Biochemist: The target is archaeal 30S ribosomal protein S24e, possibly just one domain of it: MNIKILEEVESKLLGIKRLVLEVDHANSATPKREDIKNHIVKKYSVESNLVAVRNIFTNFGMNTSKVIVNIYNNEKDLKFLEPPKGKKVEAKKAA

The starting antibody Fv, with heavy (HC) and light (LC) chains each numbered sequentially, is: VH: QVQLQHSGGGLEQPGGSLRISCAASGFSVGTAYMSWVRQAPGKGLQWVSTIYGSDGSTHYADSVRGRFTVSRDTSKNMVYLQMNSLRVEDTALYYCVKLELFSTFWGQGTLVTVSS VL: DIQMTQSPATLSVSPGETVTLSCRASQSVYMFLAWYRHKAGQAPMILVSGASNRASGAPARFSGSGYGTEFTLTITSLQSEDFAVYYCLQMFNLPYTFGQGTKVEVK

The predicted pose of the binder on its target:
């Protein structure tokens, strides 16, 4: 799986960094959100709970997908702007 | 601030060759999706080619494939379009564009005229 | 290739009117759609990106909507600089393709 960053744009108004990725997954299935998230966490040196994989758009016939990712300044804003999927798994520690 | 500065246009005969150039400032062509878009007289906009600066991968419209070559020099922050086997229908205003989904910057264009 | 079809081809209107331009894709481009205004003698100006996001520097009278194959650009209270040619561009799949353009002209 190869990931290219096609675009990186900051929205200071929303407090987010938005990425457009191109993922070449050859003959593999559509990329898993966790694998994409882990790549972004490593590349940008950010906490994984600040990274949201918004959309995966498959380019049929080319084995590529376009992916929209948001990186938030804080988890509160992420939770407010990103609807939860699946079950909630943790209580946050008091800071 | 992003700027795209064109050079190298002009008049050429059918079958001739010409290279046009685009100097970028305010960003690196080595991380951008740089494109050429043209407009023939009285016609609409047409995408011509794209180069992704980081890996140098290139893509072309069918009408120019095999005749045109897009390239870049990341040390000089330049993008080039080498146009060979020119045809009259290649006459157009050629734009260098940082063509991205959420962020786009256009150069002023350079005119290429192909006539006998 | 993804064909982009714009309608109408020409629109004759008066200043101050509200107009809606259409763009249709031959297959889904999701939200990977941009709108441009092109006045003669100038570089194209981006108005809308990502189908519905008004571009920085674009006047507030421009708005885009749509997803998949059907897209619209709305211009409220048309101004004199808005008499121009408008293009949609899909950026989902290579080759990137423009629509043929809609010319907006004074009645």

Structural biologist: Every structure and binding change here comes from a computational model assessing predicted interfaces, not from measurement.

Biochemist: What does HC E100F, in CDR-H3, do?

Structural biologist: It is predicted to be neutral, so the starting design remains the current lead. HC E100 lies against target E7, putting like charges close together. Phenylalanine removes that pairing and touches target L6, E7 and V20. This looks favorable, and the contacts don't explain why it brings no gain.

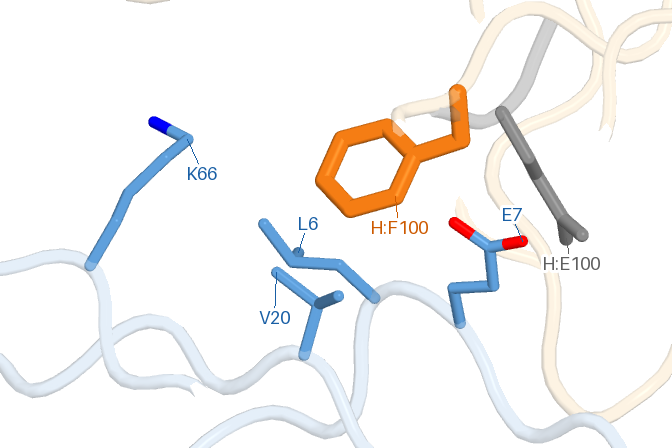
HC E100F is shown near target L6, E7, V20 and K66, with the old side chain gray, the new one orange and target residues blue. Only one of the repeated predictions is pictured each time, with dashes for its possible hydrogen bonds; the discussion ignores those that don't recur across predictions.

Biochemist: How about HC T31I + LC Y30N, in the CDR1 loops?

Structural biologist: Predicted affinity falls sharply, and the candidate cannot be placed reliably on the target. HC T31 has no consistent contact, whereas LC Y30 rests on target F57. Losing that aromatic packing is a plausible cause, but the mutations come together, so neither can be singled out.

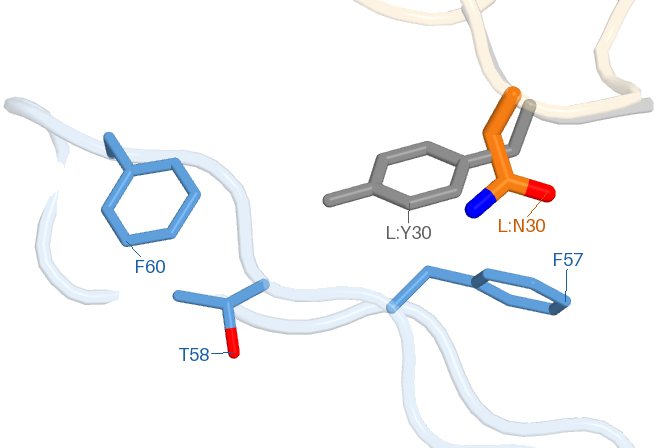
LC Y30N is overlaid on the earlier pose, with target F57, T58 and F60.

Biochemist: And HC Y52F, in CDR-H2?

Structural biologist: It is a poorer predicted binder, with an uncertain pose. The tyrosine packs against target K4 and hydrogen-bonds to the backbone of target I5. Phenylalanine keeps the ring but lacks the hydroxyl, which suggests that this polar group helps anchor the loop.

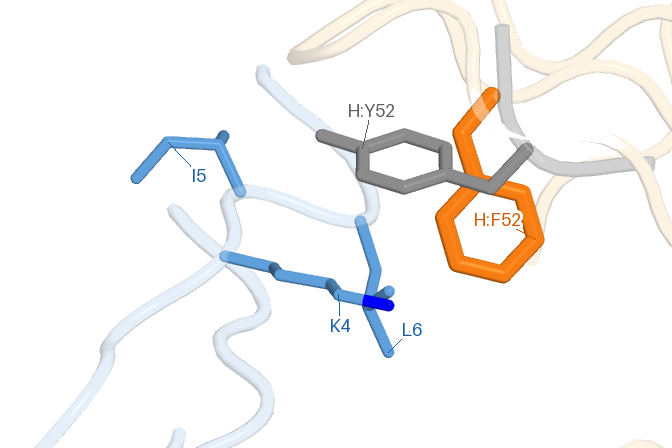
HC Y52F is shown with target K4, I5 and L6.

Biochemist: What happens with HC E100H?

Structural biologist: The modelled interface deteriorates badly, leaving no dependable pose. Histidine removes the negative charge beside target E7, as phenylalanine does, yet fares far worse. Relieving that repulsion is evidently not enough.

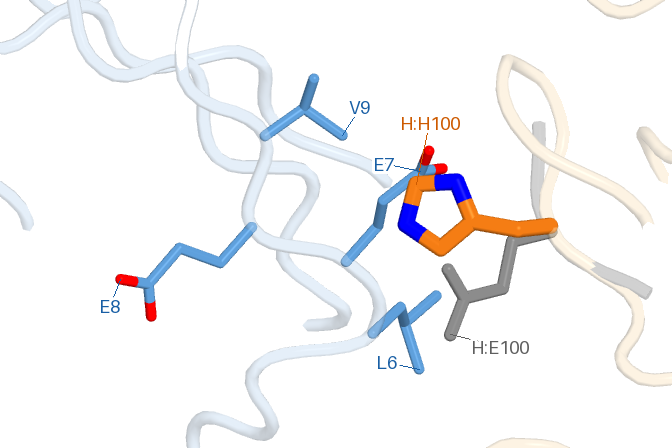
HC E100H is overlaid on the earlier pose, with target L6, E7, E8 and V9.

Biochemist: What about its neighbor, HC L101V?

Structural biologist: Predicted affinity is essentially unchanged, and the mutation is not kept. Leucine hydrogen-bonds to target E7 through its backbone; valine preserves that bond and adds packing against target V20. A main-chain interaction can survive a side-chain swap, which may explain the tolerance.

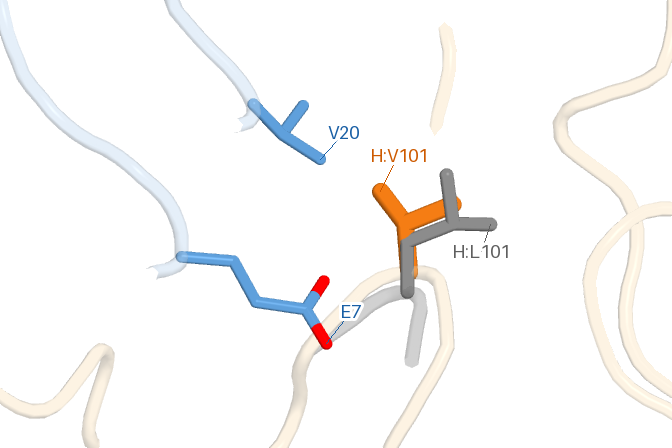
HC L101V is shown with target E7 and V20.

Biochemist: How does HC Y52S + HC S57R fare in CDR-H2?

Structural biologist: It is far inferior by the score, and its placement is unresolved. Both original residues engage target K4, HC Y52 by packing and HC S57 by a hydrogen bond. Serine probably cannot span the tyrosine's reach to the target I5 backbone, while arginine brings positive charge toward a lysine. Either could be responsible.

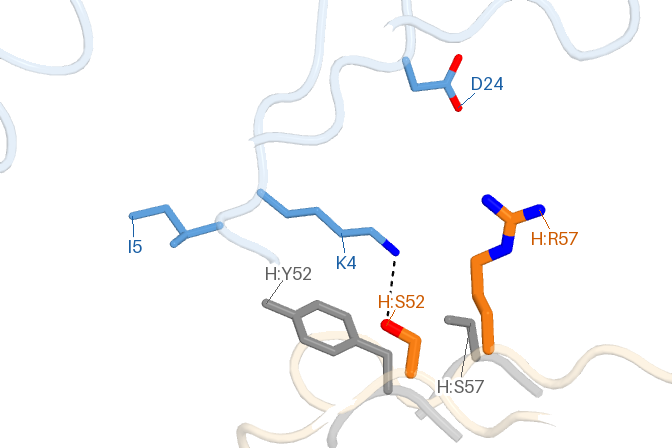
HC Y52S + HC S57R is shown with target K4, I5 and D24.

Biochemist: What does HC E100Q give?

Structural biologist: It is predicted to be strongly deleterious, with no trustworthy pose. Glutamine keeps roughly the glutamate's shape while dropping the charge next to target E7, so it looks gentle. The contacts don't account for phenylalanine being tolerated here when glutamine and histidine are not.

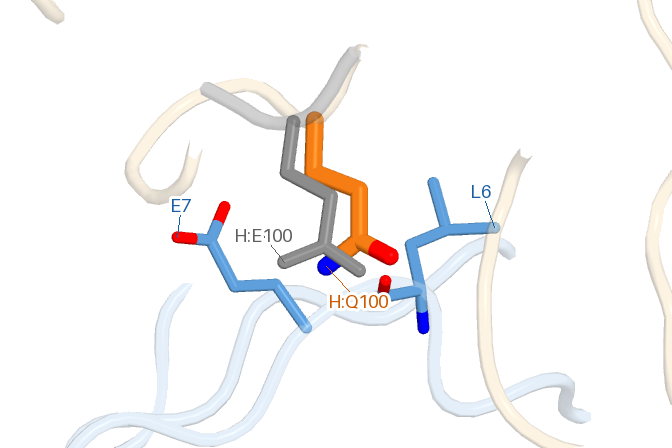
HC E100Q is overlaid on the earlier pose, with target L6 and E7.

Biochemist: And HC Y52H?

Structural biologist: This is a much poorer predicted binder, and the model cannot settle on a pose. Histidine offers a ring and hydrogen bonding, but is shorter than tyrosine. Taken with the other replacements, that suggests the site needs both a ring against target K4 and a hydroxyl at tyrosine's reach.

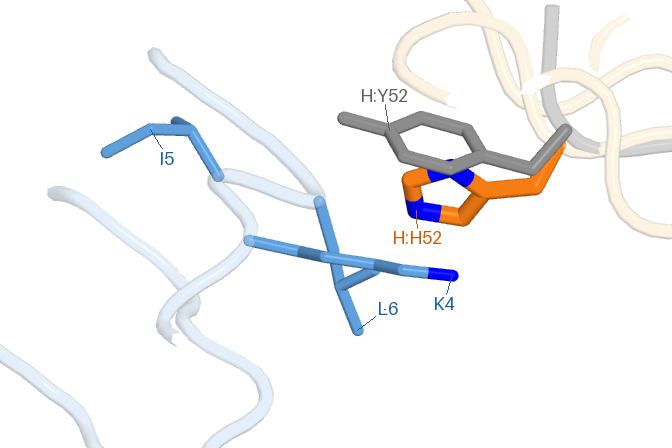
HC Y52H is overlaid on the earlier pose, with target K4, I5 and L6.

Biochemist: What comes of LC M31I, in CDR-L1?

Structural biologist: Predicted affinity rises, and this candidate becomes the current lead. Methionine touches target F57 and I68, while isoleucine touches only F57, so added contact is not the explanation. A stiffer, branched hydrophobic side chain may cost less to immobilize against the aromatic ring, though that is an inference.

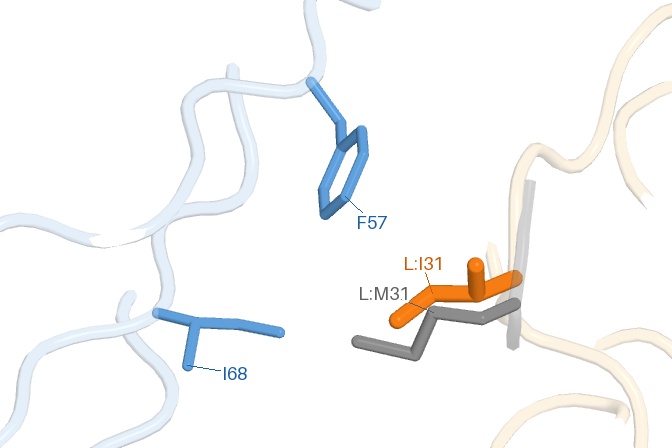
LC M31I is shown with target F57 and I68.

Biochemist: On that background, what about LC M91E + LC N93S, in CDR-L3?

Structural biologist: The modelled interface improves, and both mutations join the current lead. LC M91 only grazes target K66, whereas the glutamate hydrogen-bonds to it through the backbone. LC S93 keeps the asparagine's hydrogen bond to target N59. Elsewhere, LC Y96 gains a hydrogen bond to target K66, and HC L101 now packs against target V20.

An acidic residue may suit the lysine's surroundings, although no salt bridge appears. The loop may simply sit better, and the credit cannot be divided between the mutations.

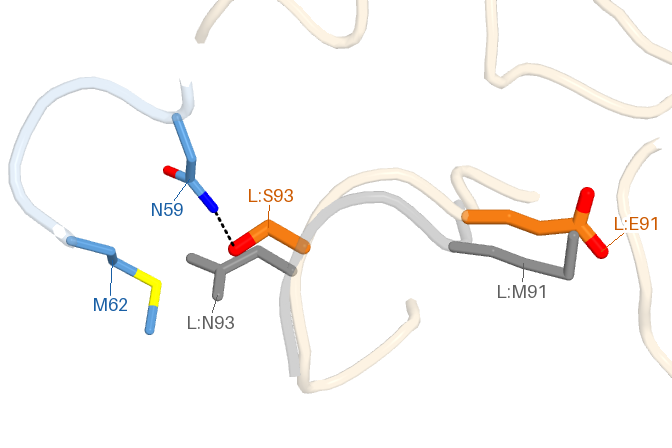
LC M91E + LC N93S is shown with target N59 and M62.

Biochemist: What is the effect of HC D55Y, in CDR-H2?

Structural biologist: Predicted affinity falls steeply against the current lead, and the pose becomes unreliable. The aspartate forms a salt bridge with target K4. Tyrosine removes the complementary charge and adds bulk, and either change could disturb the loop's hold on that lysine.

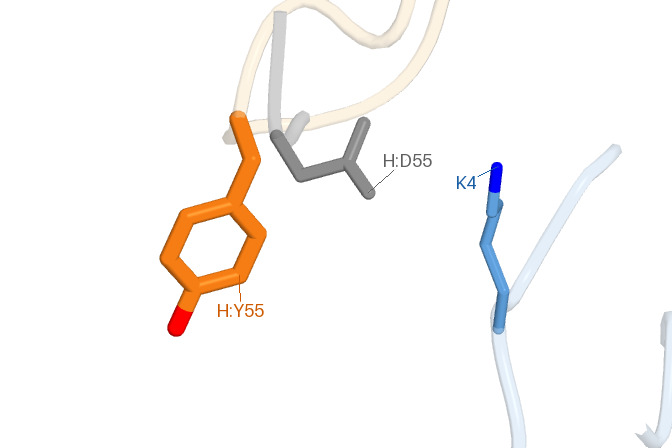
HC D55Y is overlaid on the earlier pose, with target K4.

Biochemist: And LC A51G, in CDR-L2?

Structural biologist: It is predicted to be beneficial and is carried into the current lead. Neither residue makes lasting contact with the target, so the contacts offer no explanation. Glycine allows more backbone conformations and might help nearby loops settle, but that is conjecture.

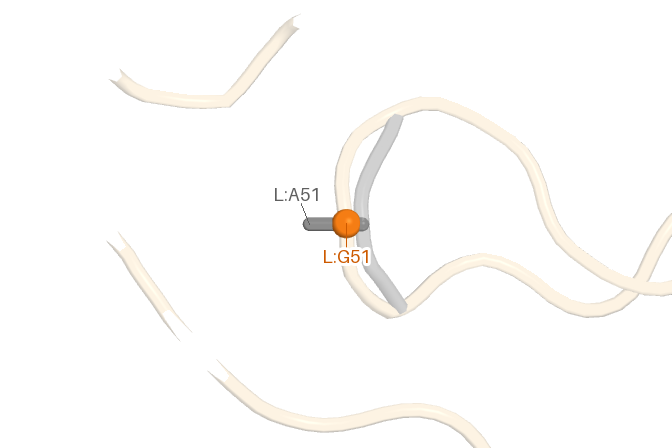
LC A51G is shown, with no target residue close enough to be drawn.

Biochemist: How does LC F32W + LC E91D do, spanning CDR-L1 and CDR-L3?

Structural biologist: By the score it is much inferior to the current lead, and no convincing pose emerges. LC F32 lies against target F57 and K66, and the LC E91 backbone bonds to that same lysine. Tryptophan may crowd the site, or the shorter aspartate may shift the loop. These possibilities cannot be separated here.

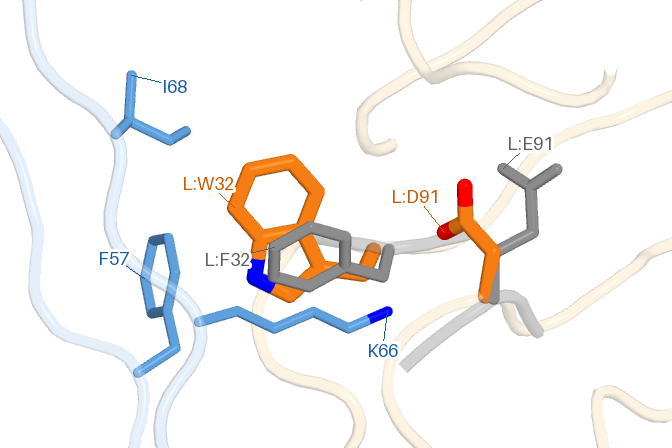
LC F32W + LC E91D is overlaid on the earlier pose, with target F57, K66 and I68.

Biochemist: What about HC D55H?

Structural biologist: The modelled interface deteriorates severely, with no well-defined placement. Histidine, like tyrosine, cannot supply the negative charge for the salt bridge to target K4. Both results point to a need for the carboxylate, though both replacements are also larger than aspartate.

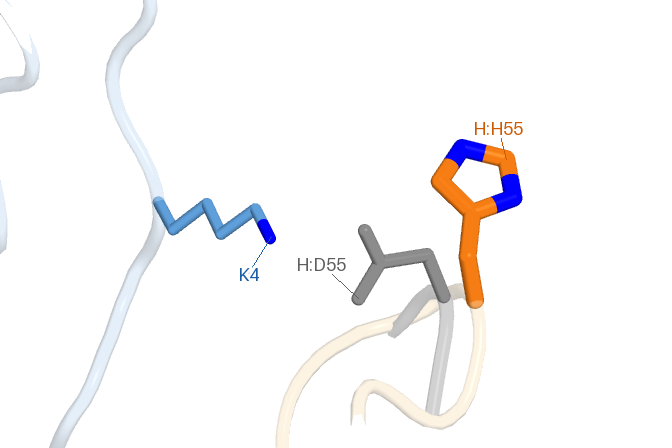
HC D55H is overlaid on the earlier pose, with target K4.

Biochemist: And LC S93L?

Structural biologist: It is predicted to be highly deleterious and has no reliable pose, so the current lead stands. Serine hydrogen-bonds to target N59, as the original asparagine does. Leucine's side chain cannot, which suggests that this position needs a compact polar group.

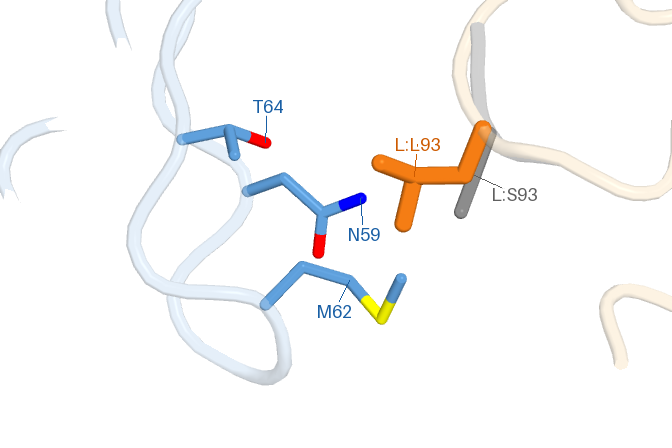
LC S93L is overlaid on the earlier pose, with target N59, M62 and T64.

Biochemist: Which design comes out best overall?

Structural biologist: The one carrying LC M31I + LC A51G + LC M91E + LC N93S, with the heavy chain unchanged. It is a far better predicted binder than the start, though confidence in its modelled interface is only moderate. Its sequence is: VH: QVQLQHSGGGLEQPGGSLRISCAASGFSVGTAYMSWVRQAPGKGLQWVSTIYGSDGSTHYADSVRGRFTVSRDTSKNMVYLQMNSLRVEDTALYYCVKLELFSTFWGQGTLVTVSS VL: DIQMTQSPATLSVSPGETVTLSCRASQSVYIFLAWYRHKAGQAPMILVSGGSNRASGAPARFSGSGYGTEFTLTITSLQSEDFAVYYCLQEFSLPYTFGQGTKVEVK

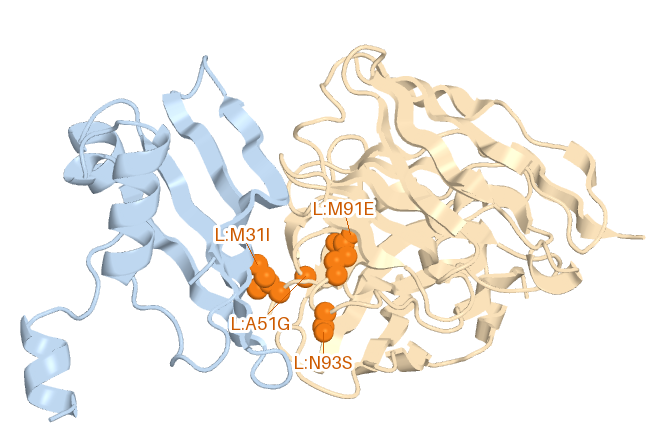
The final complex is shown with the target pale blue, the binder pale orange and the side chains that differ from the start as orange spheres.

Biochemist: So what does this target want from a binder?

Structural biologist: The predictions favor a mix of packing and precise polar contacts along its strands. Around target K4, they favor acidic HC D55, small polar HC S57 and tyrosine at HC 52. In the final model, that tyrosine packs against target K4 and L6 and hydrogen-bonds to target E22 instead of I5. HC Y33 also covers target L6.

Target E7 is held by the backbone of HC L101, F102 and S103, with the HC F102 ring also reaching target R18, V20 and I68. Valine is tolerated at HC 101, and phenylalanine at HC 100.

Target F57 suits aromatic and hydrophobic partners: LC Y30, I31, F32 and F92. Target K66 takes hydrogen bonds from LC Y96 and the backbones of LC E91 and F92, while target N59 pairs with a small polar residue at LC 93. Away from the contacts, glycine is favored at LC 51.

The predictions argue against replacing HC Y52, losing the acid at HC 55, putting histidine or glutamine at HC 100, or placing leucine at LC 93. Changing the aromatic residues at LC 30 and 32 also looks risky, though that evidence comes only from paired mutations.